Client: Which surface of the target does the binder cover?

Consultant: A mostly helical patch, with adjoining loops and strands, on a LysR-family regulatory helix-turn-helix protein from unclassified Variovorax. Every structure and binding effect here comes from computation, with nothing measured.

Client: The target sequence is: MHQMNSMDMNLLAALDALLSTGSVSAAAERMHLSAPAMSHTLARIREALGDSVLVRAGRKLIPTPRAQAMREPLRRLMADALLLM

The starting antibody Fv is: VH: DVQLQESGPSLVKPSQTLSLTCSVTGDLVSENLWSWIRKFPGNRLEYMGYVDDEGKTGYNPSLKSRISITRDTSKNQYYLDLNSVTTEDTATYYCANGNMEYWGQGTLVTVSA VL: DIVLTQSPATLSVTPGNSVSLSCRASQSVGNFFHWYQQKSHESPRLLIKYASERASGIPSRFRGRGRGTRFRLSINSVETEDFGMYFCQQFFSSPVTFGGGTKLEIK

Predicted complex (target, then binder):
Amino acid sequence: MHQMNSMDMNLLAALDALLSTGSVSAAAERMHLSAPAMSHTLARIREALGDSVLVRAGRKLIPTPRAQAMREPLRRLMADALLLM
Amino acid sequence: DVQLQESGPSLVKPSQTLSLTCSVTGDLVSENLWSWIRKFPGNRLEYMGYVDDEGKTGYNPSLKSRISITRDTSKNQYYLDLNSVTTEDTATYYCANGNMEYWGQGTLVTVSA
Amino acid sequence: DIVLTQSPATLSVTPGNSVSLSCRASQSVGNFFHWYQQKSHESPRLLIKYASERASGIPSRFRGRGRGTRFRLSINSVETEDFGMYFCQQFFSSPVTFGGGTKLEIK
């Protein structure tokens, strides 16, 4: 069996939405998913990365240092994926 | 491990408001999404709604005018209010965490005159 | 609403034999789909996450498969503790919905 990776394109798209919006609810709307589905997806991303990804800062969630470092490469990856379609 | 416990009245009269509390240990109500689900006589499950880590709610459209889910993060609890109940609201009510891996034991609420 | 249709409604089996339960969604839910077991007077117990991943503590005789609109739960060599109700759930889109259940009973 090949585990291709613990992060697939669907998880990466969701991560991009989470980091771009800073909100589970807003990311869910953007991805056309229920809020419970996005909550589950964030939990999967956290497990895959071994990182909290987003942390509470007052009324909103902000990226961890690791997640912040991923924003530009991830945005570029998603843009490139869009060009291929 | 996350534990959830429902509490509230077991008998409610028609037209009144059904009010339940879910007490949570092992996780913070303020940092996650939390759900209410009910099971009718005859084994039909219905997802009622949630309150998320921002305090935003989402409700099943079948209940939208009657349901309110709130939380008190200082008590680590969240709540269900269901207005204007009828005998058709007789069910076992469960609280559950966001991925519905952890459920409370359930509390039977009977709506009867 | 996404309707989940479970079949059969009742499944009678002799312990030691294997069974398969079906759940069909009215539109695609990807793998945003769970299976639950519920025994009399107990809360639902999460069995299979995301269509195919066993939840913590679930014996390997339980296997889920499927994606999109068609899902199956297999139980190899049914044990007496396995009898009860089985529910499928989609959480892809709001509202979250459940199937009507399959009762697994002793033959």
């Amino acid at each position: 069996m090949h585990q291709m990776n613990s992060m697939d394109m669907n998880l990466l798209a969701a991560l991009d939405a989470l980091l771009s919006t800073g909100s589970v609810s807003a990311a869910a709307e953007r991805m056309h998913l229920s809020a419970p589905a996005m909550s589950h997806t964030l939990a999967r991303i956290r497990e895959a990365l071994g990182d909290s990804v987003l942390v509470r800062a007052g009324r909103k969630l902000i990226p961890t240092p690791r997640a912040q470092a991923m924003r530009e490469p991830l945005r570029r990856l998603m843009a490139d994926a869009l060009l291929l379609m | 491990d996350v534990q959830l416990q429902e509490s509230g009245p077991s008998l409610v009269k028609p037209s009144q408001t059904l009010s339940l509390t879910c007490s949570v240990t092992g996780d913070l109500v303020s940092e996650n999404l939390w759900s209410w689900i009910r099971k009718f006589p005859g084994n039909r499950l219905e997802y009622m709604g949630y309150v998320d880590d921002e305090g935003k709610t989402g409700y099943n459209p079948s209940l939208k005018s009657r349901i309110s889910i709130t939380r008190d993060t200082s008590k680590n609890q969240y709540y269900l209010d269901l207005n204007s109940v009828t005998t058709e609201d007789t069910a076992t009510y469960y609280c559950a965490n966001g991925n519905m891996e952890y459920w409370g034991q359930g509390t039977l609420v009977t709506v009867s005159a | 609403d996404i309707v989940l249709t479970q079949s059969p409604a009742t499944l009678s089996v002799t312990p030691g034999n294997s069974v398969s339960l079906s759940c069909r969604a009215s539109q695609s839910v990807g793998n945003f789909f769970h299976w639950y077991q519920q025994k009399s007077h107990e809360s639902p117990r999460l069995l299979i996450k995301y269509a195919s991943e066993r939840a913590s503590g679930i014996p390997s005789r339980f296997r889920g498969r499927g994606r999109g609109t068609r899902f199956r739960l297999s139980i190899n060599s049914v044990e007496t503790e396995d009898f009860g109700m089985y529910f499928c759930q989609q959480f892809f889109s709001s509202p979250v919905t459940f199937g009507g259940g399959t009762k697994l009973e002793i033959k």

Consultant: I mark its heavy and light chains H: and L:, numbering sequentially along each; target residues have no prefix. Each step starts from the best design so far and is compared with it.

Client: Should I expect asparagine in place of H:Glu54 and leucine in place of H:Asn99 to boost binding?

Consultant: Yes, a boost is predicted, and both carry forward. H:Asn54, in CDR-H2, hydrogen-bonds to Arg56, whereas glutamate bonded to Ser23. H:Leu99, in CDR-H3, loses a backbone hydrogen bond to His40 but still rests against it. A nonpolar side chain may suit that ring, though neither mutation is isolated.

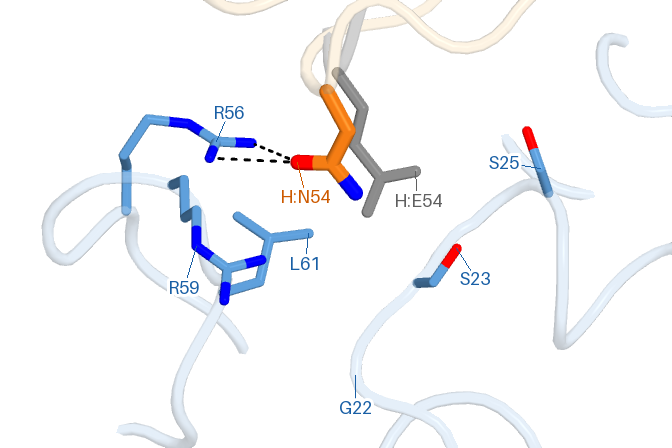
Asparagine in place of H:Glu54 near Ser23 and Arg56, with the old side chain gray, the new orange and the target blue. The close-ups each come from a single predicted structure, whose polar contacts are dashed; some don't hold up in repeat predictions, and the text doesn't count them.

Client: Any binding penalty from aspartate in place of both H:Asn54 and H:Lys56, with glycine in place of H:Leu99?

Consultant: Yes, a predicted penalty. H:Asp54 trades Arg56 for Ser23, H:Asp56 only grazes Ser25, and glycine has no side chain to lay against His40. Lost packing is a plausible cause.

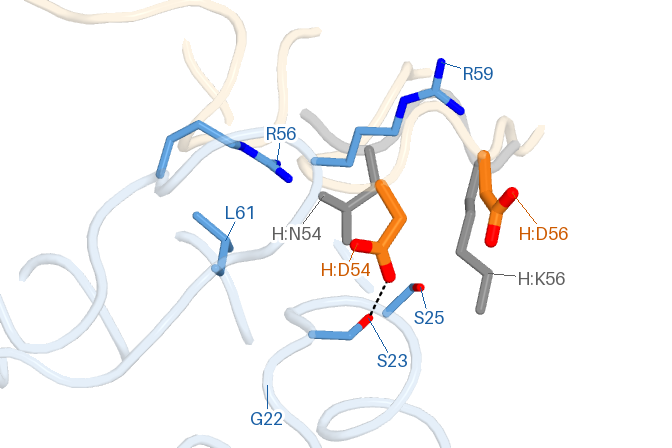
Aspartate in place of H:Asn54 and H:Lys56, near Ser23, Ser25 and Arg56.

Client: Do serine in place of H:Asp52, isoleucine in place of L:Phe32 and glutamine in place of L:Ser93 help or hurt?

Consultant: They hurt badly in the prediction. H:Ser52 loses the hydrogen bond to Ser25, and L:Ile32, in CDR-L1, hardly reaches Ala37, which the broad phenyl ring covered. Position L:93 stays peripheral.

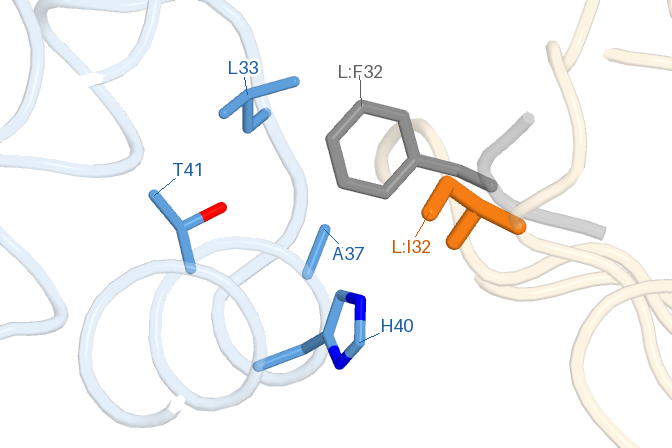
Isoleucine in place of L:Phe32, near Leu33 and Ala37.

Client: Do phenylalanine in place of H:Leu99 and histidine in place of L:Val96 disrupt association with the target?

Consultant: Yes, predicted association is severely disrupted, with no reliable binding arrangement. Larger rings might crowd His40 and Pro36, but there are no trustworthy contacts to confirm that.

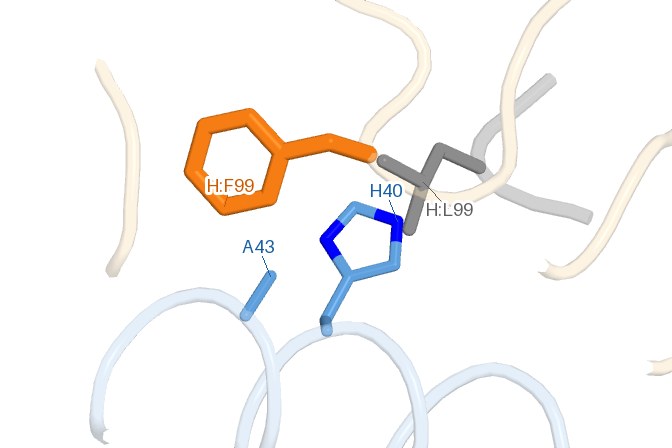
Phenylalanine in place of H:Leu99, near His40 and Ala43.

Client: Do arginine in place of H:Gly98, phenylalanine in place of H:Leu99 and valine in place of L:Glu53 weaken the interaction?

Consultant: Yes, the modelled interaction weakens greatly. H:Phe99 does lie against His40 and Ala43, but H:Arg98 brings positive charge near Arg46, and L:Val53 loses the salt bridge to Arg44. Both charge changes seem ill suited to this arginine-bearing helix.

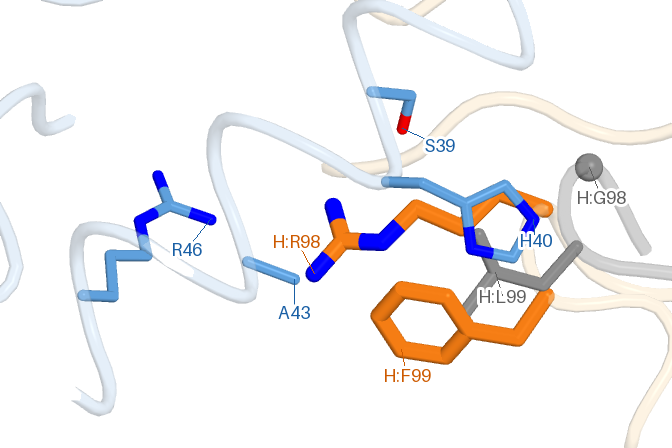
Arginine in place of H:Gly98 and phenylalanine in place of H:Leu99, near His40, Ala43 and Arg46.

Client: Should I expect a boost from asparagine in place of both H:Lys56 and L:Ser94, with serine in place of H:Leu99?

Consultant: No, expect a decline. H:Asn56 hydrogen-bonds to Ser25, H:Ser99 makes a backbone bond to His40, and L:Asn94 settles against Ser34. However, H:Asp53 loses its salt bridge to Arg56; that and the missing leucine bulk may outweigh the gains.

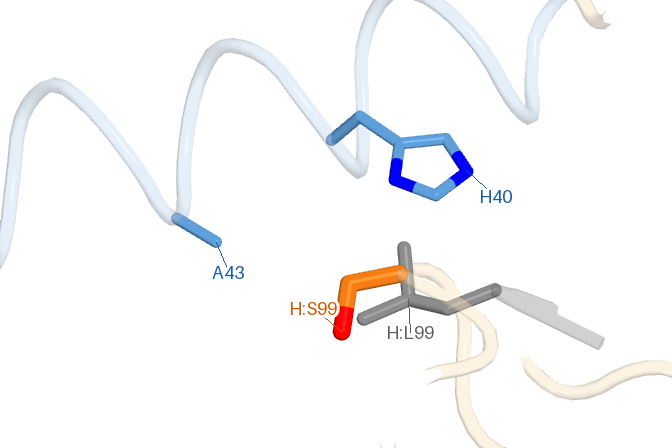
Serine in place of H:Leu99, near His40 and Ala43.

Client: Any penalty from glutamate in place of H:Asn54, leucine in place of L:Phe91 and arginine in place of L:Phe92?

Consultant: None; it's a predicted bonus, and all three carry forward. In CDR-L3, L:Leu91 adds Pro36 to its contacts with Ala37 and His40. L:Arg92 still lies along Leu33, and its long polar side chain adds a hydrogen bond to the His32 backbone. Both keep their backbone bonds to Ser34. The restored H:Glu54 bonds to Ser23 and Ser25.

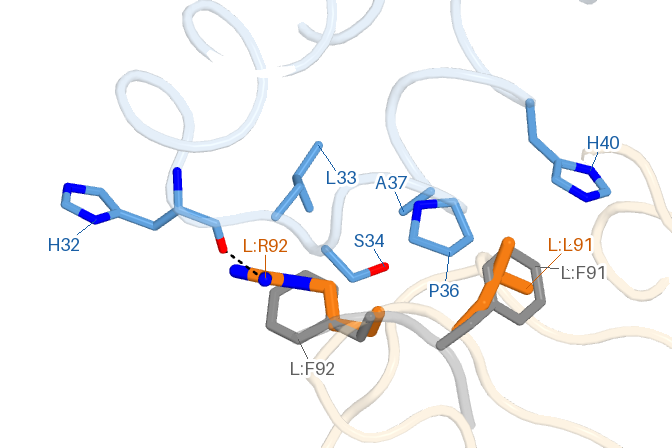
Leucine in place of L:Phe91 and arginine in place of L:Phe92, near His32, Leu33, Pro36 and Ala37.

Client: Do alanine in place of L:Leu91 and lysine in place of L:Arg92 help or hurt?

Consultant: They are predicted to hurt badly. Lysine keeps arginine's contacts, but alanine gives up packing on Pro36, Ala37 and His40, and L:His34 also lets go of His40. That suggests the space left at L:91 is the problem.

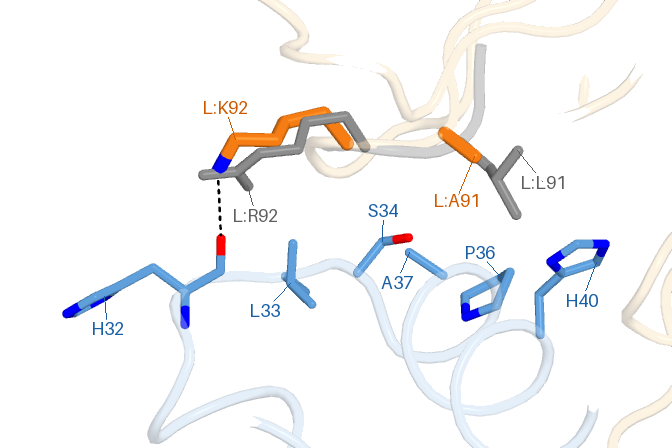
Alanine in place of L:Leu91 and lysine in place of L:Arg92, near His32, Pro36, Ala37 and His40.

Client: Do phenylalanine in place of H:Trp34 and aspartate in place of H:Glu54 disrupt association?

Consultant: Yes, in the prediction. The shorter aspartate keeps Ser23 but loses Ser25, which also swaps its bond from H:Lys56 to H:Asp52. Neither residue at H:34 steadily touches the target, so contacts cannot explain any effect there.

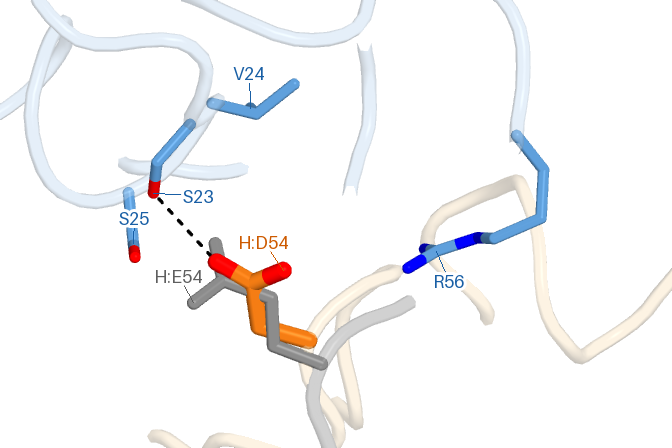
Aspartate in place of H:Glu54, near Ser23 and Ser25.

Client: Do arginine in place of H:Tyr50, tyrosine in place of H:Asp52 and asparagine in place of L:Ser94 weaken the interaction?

Consultant: Yes, the predicted weakening is large, and no dependable complex emerges. H:Tyr50 covered nonpolar Ala35 and Pro36, which might accept a charge poorly, but the cause remains uncertain.

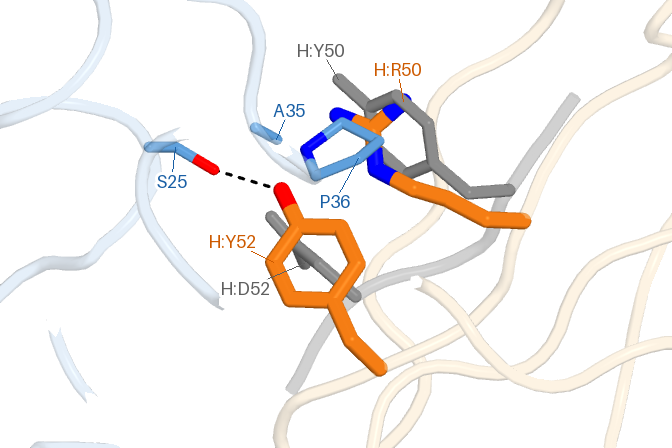
Arginine in place of H:Tyr50 and tyrosine in place of H:Asp52, near Ser25, Ala35 and Pro36.

Client: Should I expect threonine in place of H:Leu33 and leucine in place of L:Tyr50 to boost binding?

Consultant: No, expect a decline. The smaller H:Thr33, in CDR-H1, leaves Ala35 and Pro36. L:Leu50, in CDR-L2, still meets His40 and Arg44 but lacks tyrosine's hydroxyl for bonding to the His40 backbone. Either loss could matter.

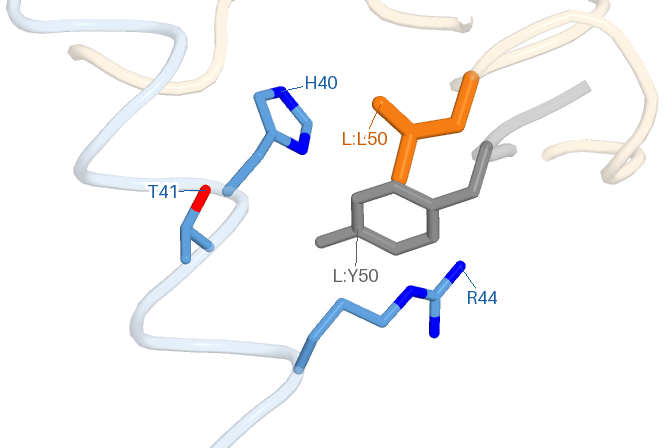
Leucine in place of L:Tyr50, near His40 and Arg44.

Client: Any penalty from aspartate in place of H:Leu99 and phenylalanine in place of L:Leu91?

Consultant: Yes, a computed penalty. H:Asp99 keeps His40 but loses Ala43, where leucine now reaches, and L:Phe91 loses Pro36. Branched leucines seem to fit these nonpolar spots better.

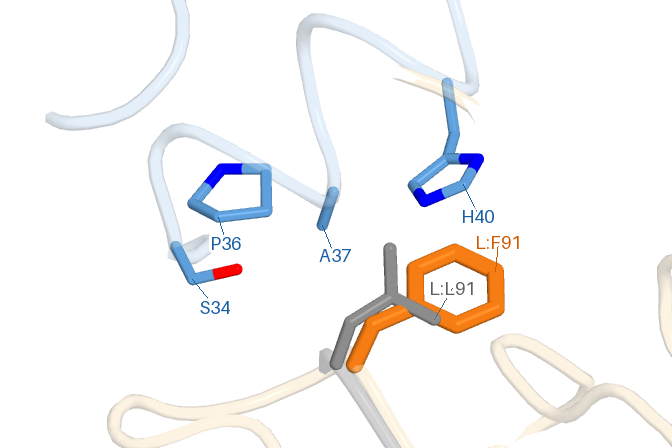
Phenylalanine in place of L:Leu91, near Pro36, Ala37 and His40.

Client: Do isoleucine in place of H:Ser30, valine in place of L:Leu91 and tyrosine in place of L:Arg92 help or hurt?

Consultant: They hurt, by prediction. H:Ile30 gains packing and a backbone bond at Arg56, but the shorter valine misses Pro36 and tyrosine drops the bond to His32. The light-chain losses may dominate.

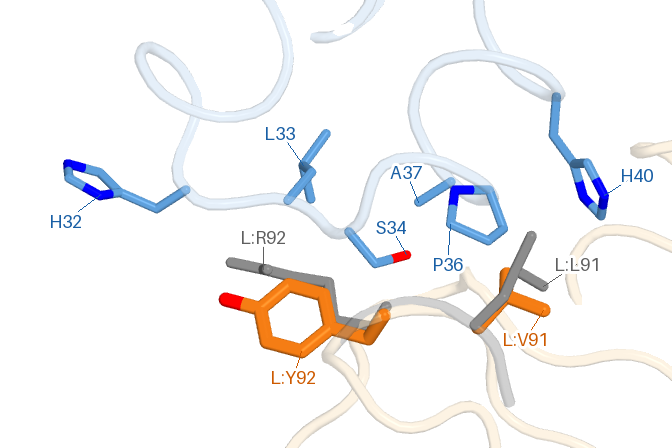
Valine in place of L:Leu91 and tyrosine in place of L:Arg92, near His32, Leu33 and Pro36.

Client: Do aspartate in place of H:Glu54 and asparagine in place of L:Ser93 disrupt association?

Consultant: Yes, modelled association suffers. This time H:Asp54 leaves Ser23 and Ser25 for a salt bridge with Arg56, while L:93 still just brushes Ser34. The bridge apparently doesn't compensate.

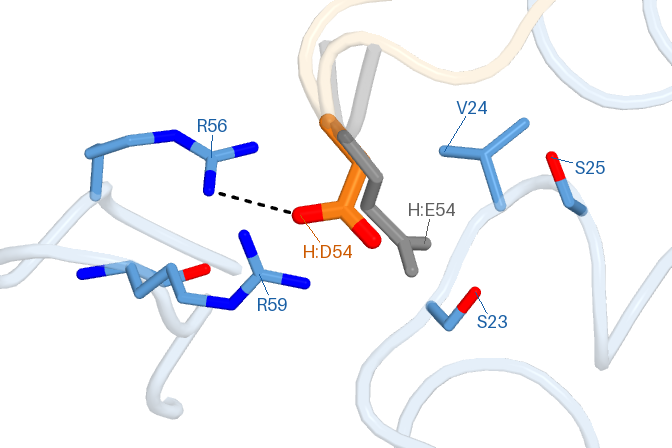
Aspartate in place of H:Glu54, near Ser23, Ser25 and Arg56.

Client: Do aspartate in place of H:Glu31 and aspartate in place of L:Tyr50 weaken the interaction?

Consultant: No, the predicted interaction tightens, and both carry forward. H:Asp31 forms a salt bridge with Arg56, which glutamate only skimmed. L:Asp50 keeps tyrosine's packing, hydrogen-bonds to His40 and adds a salt bridge to Arg44. Matching these positive charges probably outweighs the bonds to His40 lost by H:Leu99 and L:His34.

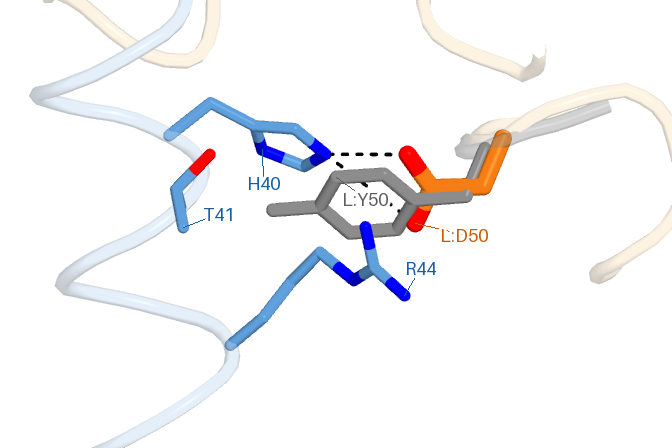
Aspartate in place of L:Tyr50, near His40 and Arg44.

Client: Should I expect tyrosine in place of L:Phe32 and threonine in place of L:Leu91 to boost binding?

Consultant: No, expect a decline. Tyrosine preserves the contacts with Leu33 and Ala37, but threonine loses Pro36, and His40 slips away from L:His34 and L:Asp50. A smaller residue at L:91 again looks the likelier cause.

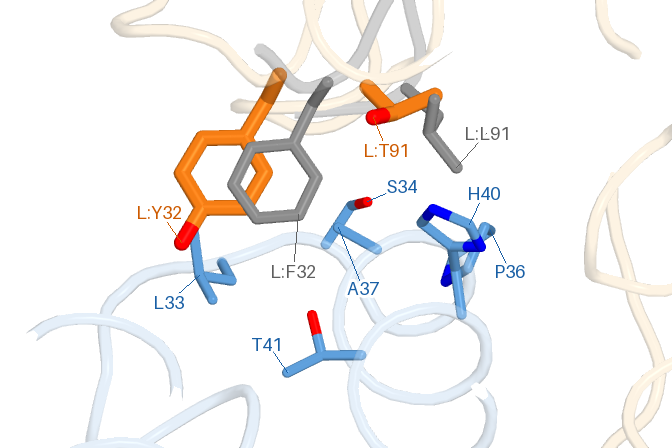
Tyrosine in place of L:Phe32 and threonine in place of L:Leu91, near Leu33, Pro36 and Ala37.

Client: Any penalty from glutamine in place of H:Ser30 and methionine in place of H:Leu99?

Consultant: None predicted, and no bonus either, so neither is kept. H:Gln30 loses a backbone bond to Arg56, and H:Met99 keeps Ala43 but leaves His40. The H:Asp31 salt bridge and the L:Leu91 contact with Pro36 also disappear. These losses don't explain the level outcome.

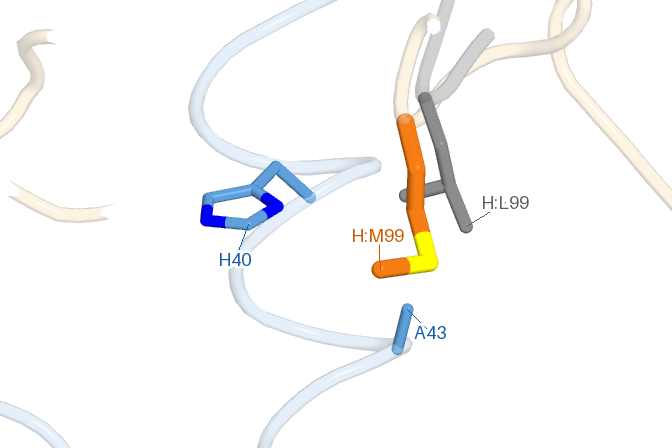
Methionine in place of H:Leu99, near His40 and Ala43.

Client: Which design is best overall?

Consultant: The one with H:Asp31, H:Leu99, L:Asp50, L:Leu91 and L:Arg92, predicted to bind far better than the start.

Its sequence is: VH: DVQLQESGPSLVKPSQTLSLTCSVTGDLVSDNLWSWIRKFPGNRLEYMGYVDDEGKTGYNPSLKSRISITRDTSKNQYYLDLNSVTTEDTATYYCANGLMEYWGQGTLVTVSA VL: DIVLTQSPATLSVTPGNSVSLSCRASQSVGNFFHWYQQKSHESPRLLIKDASERASGIPSRFRGRGRGTRFRLSINSVETEDFGMYFCQQLRSSPVTFGGGTKLEIK

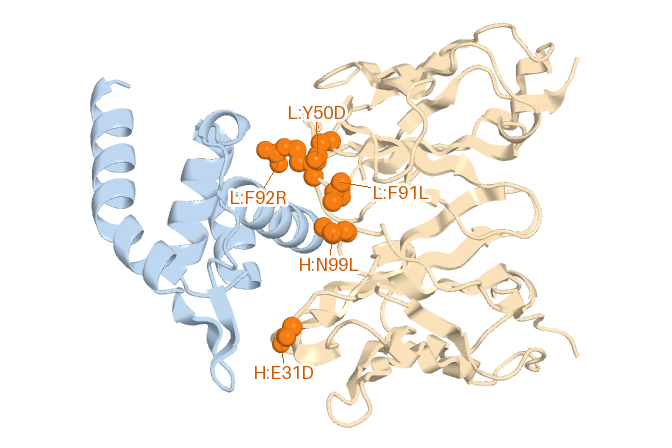
The final complex, with the target pale blue, the binder pale orange and side chains that differ from the start as orange spheres.

Client: What does this target want from a binder?

Consultant: The predictions favor a nonpolar center with acidic flanks. H:Leu33 and H:Tyr50 cover Ala35 and Pro36, L:Phe32 covers Leu33 and Ala37, and leucines at L:91 and H:99 meet Pro36 and Ala37, and His40 and Ala43, respectively. Methionine also seems tolerable at H:99. Backbone bonds from L:91 and L:92 hold Ser34, with arginine at L:92 reaching His32. Around them, H:Asp31 and H:Asp53 pair with Arg56, L:Asp50 pairs with Arg44, and H:Glu54 bonds to Ser23.

Because mutations came in groups, individual credit remains an inference. Still, the predictions argue against small residues at L:91, small or polar ones at H:99, added rings at H:99 or L:96, aspartate at H:54, and arginine at H:50 or at H:98, close to Arg46.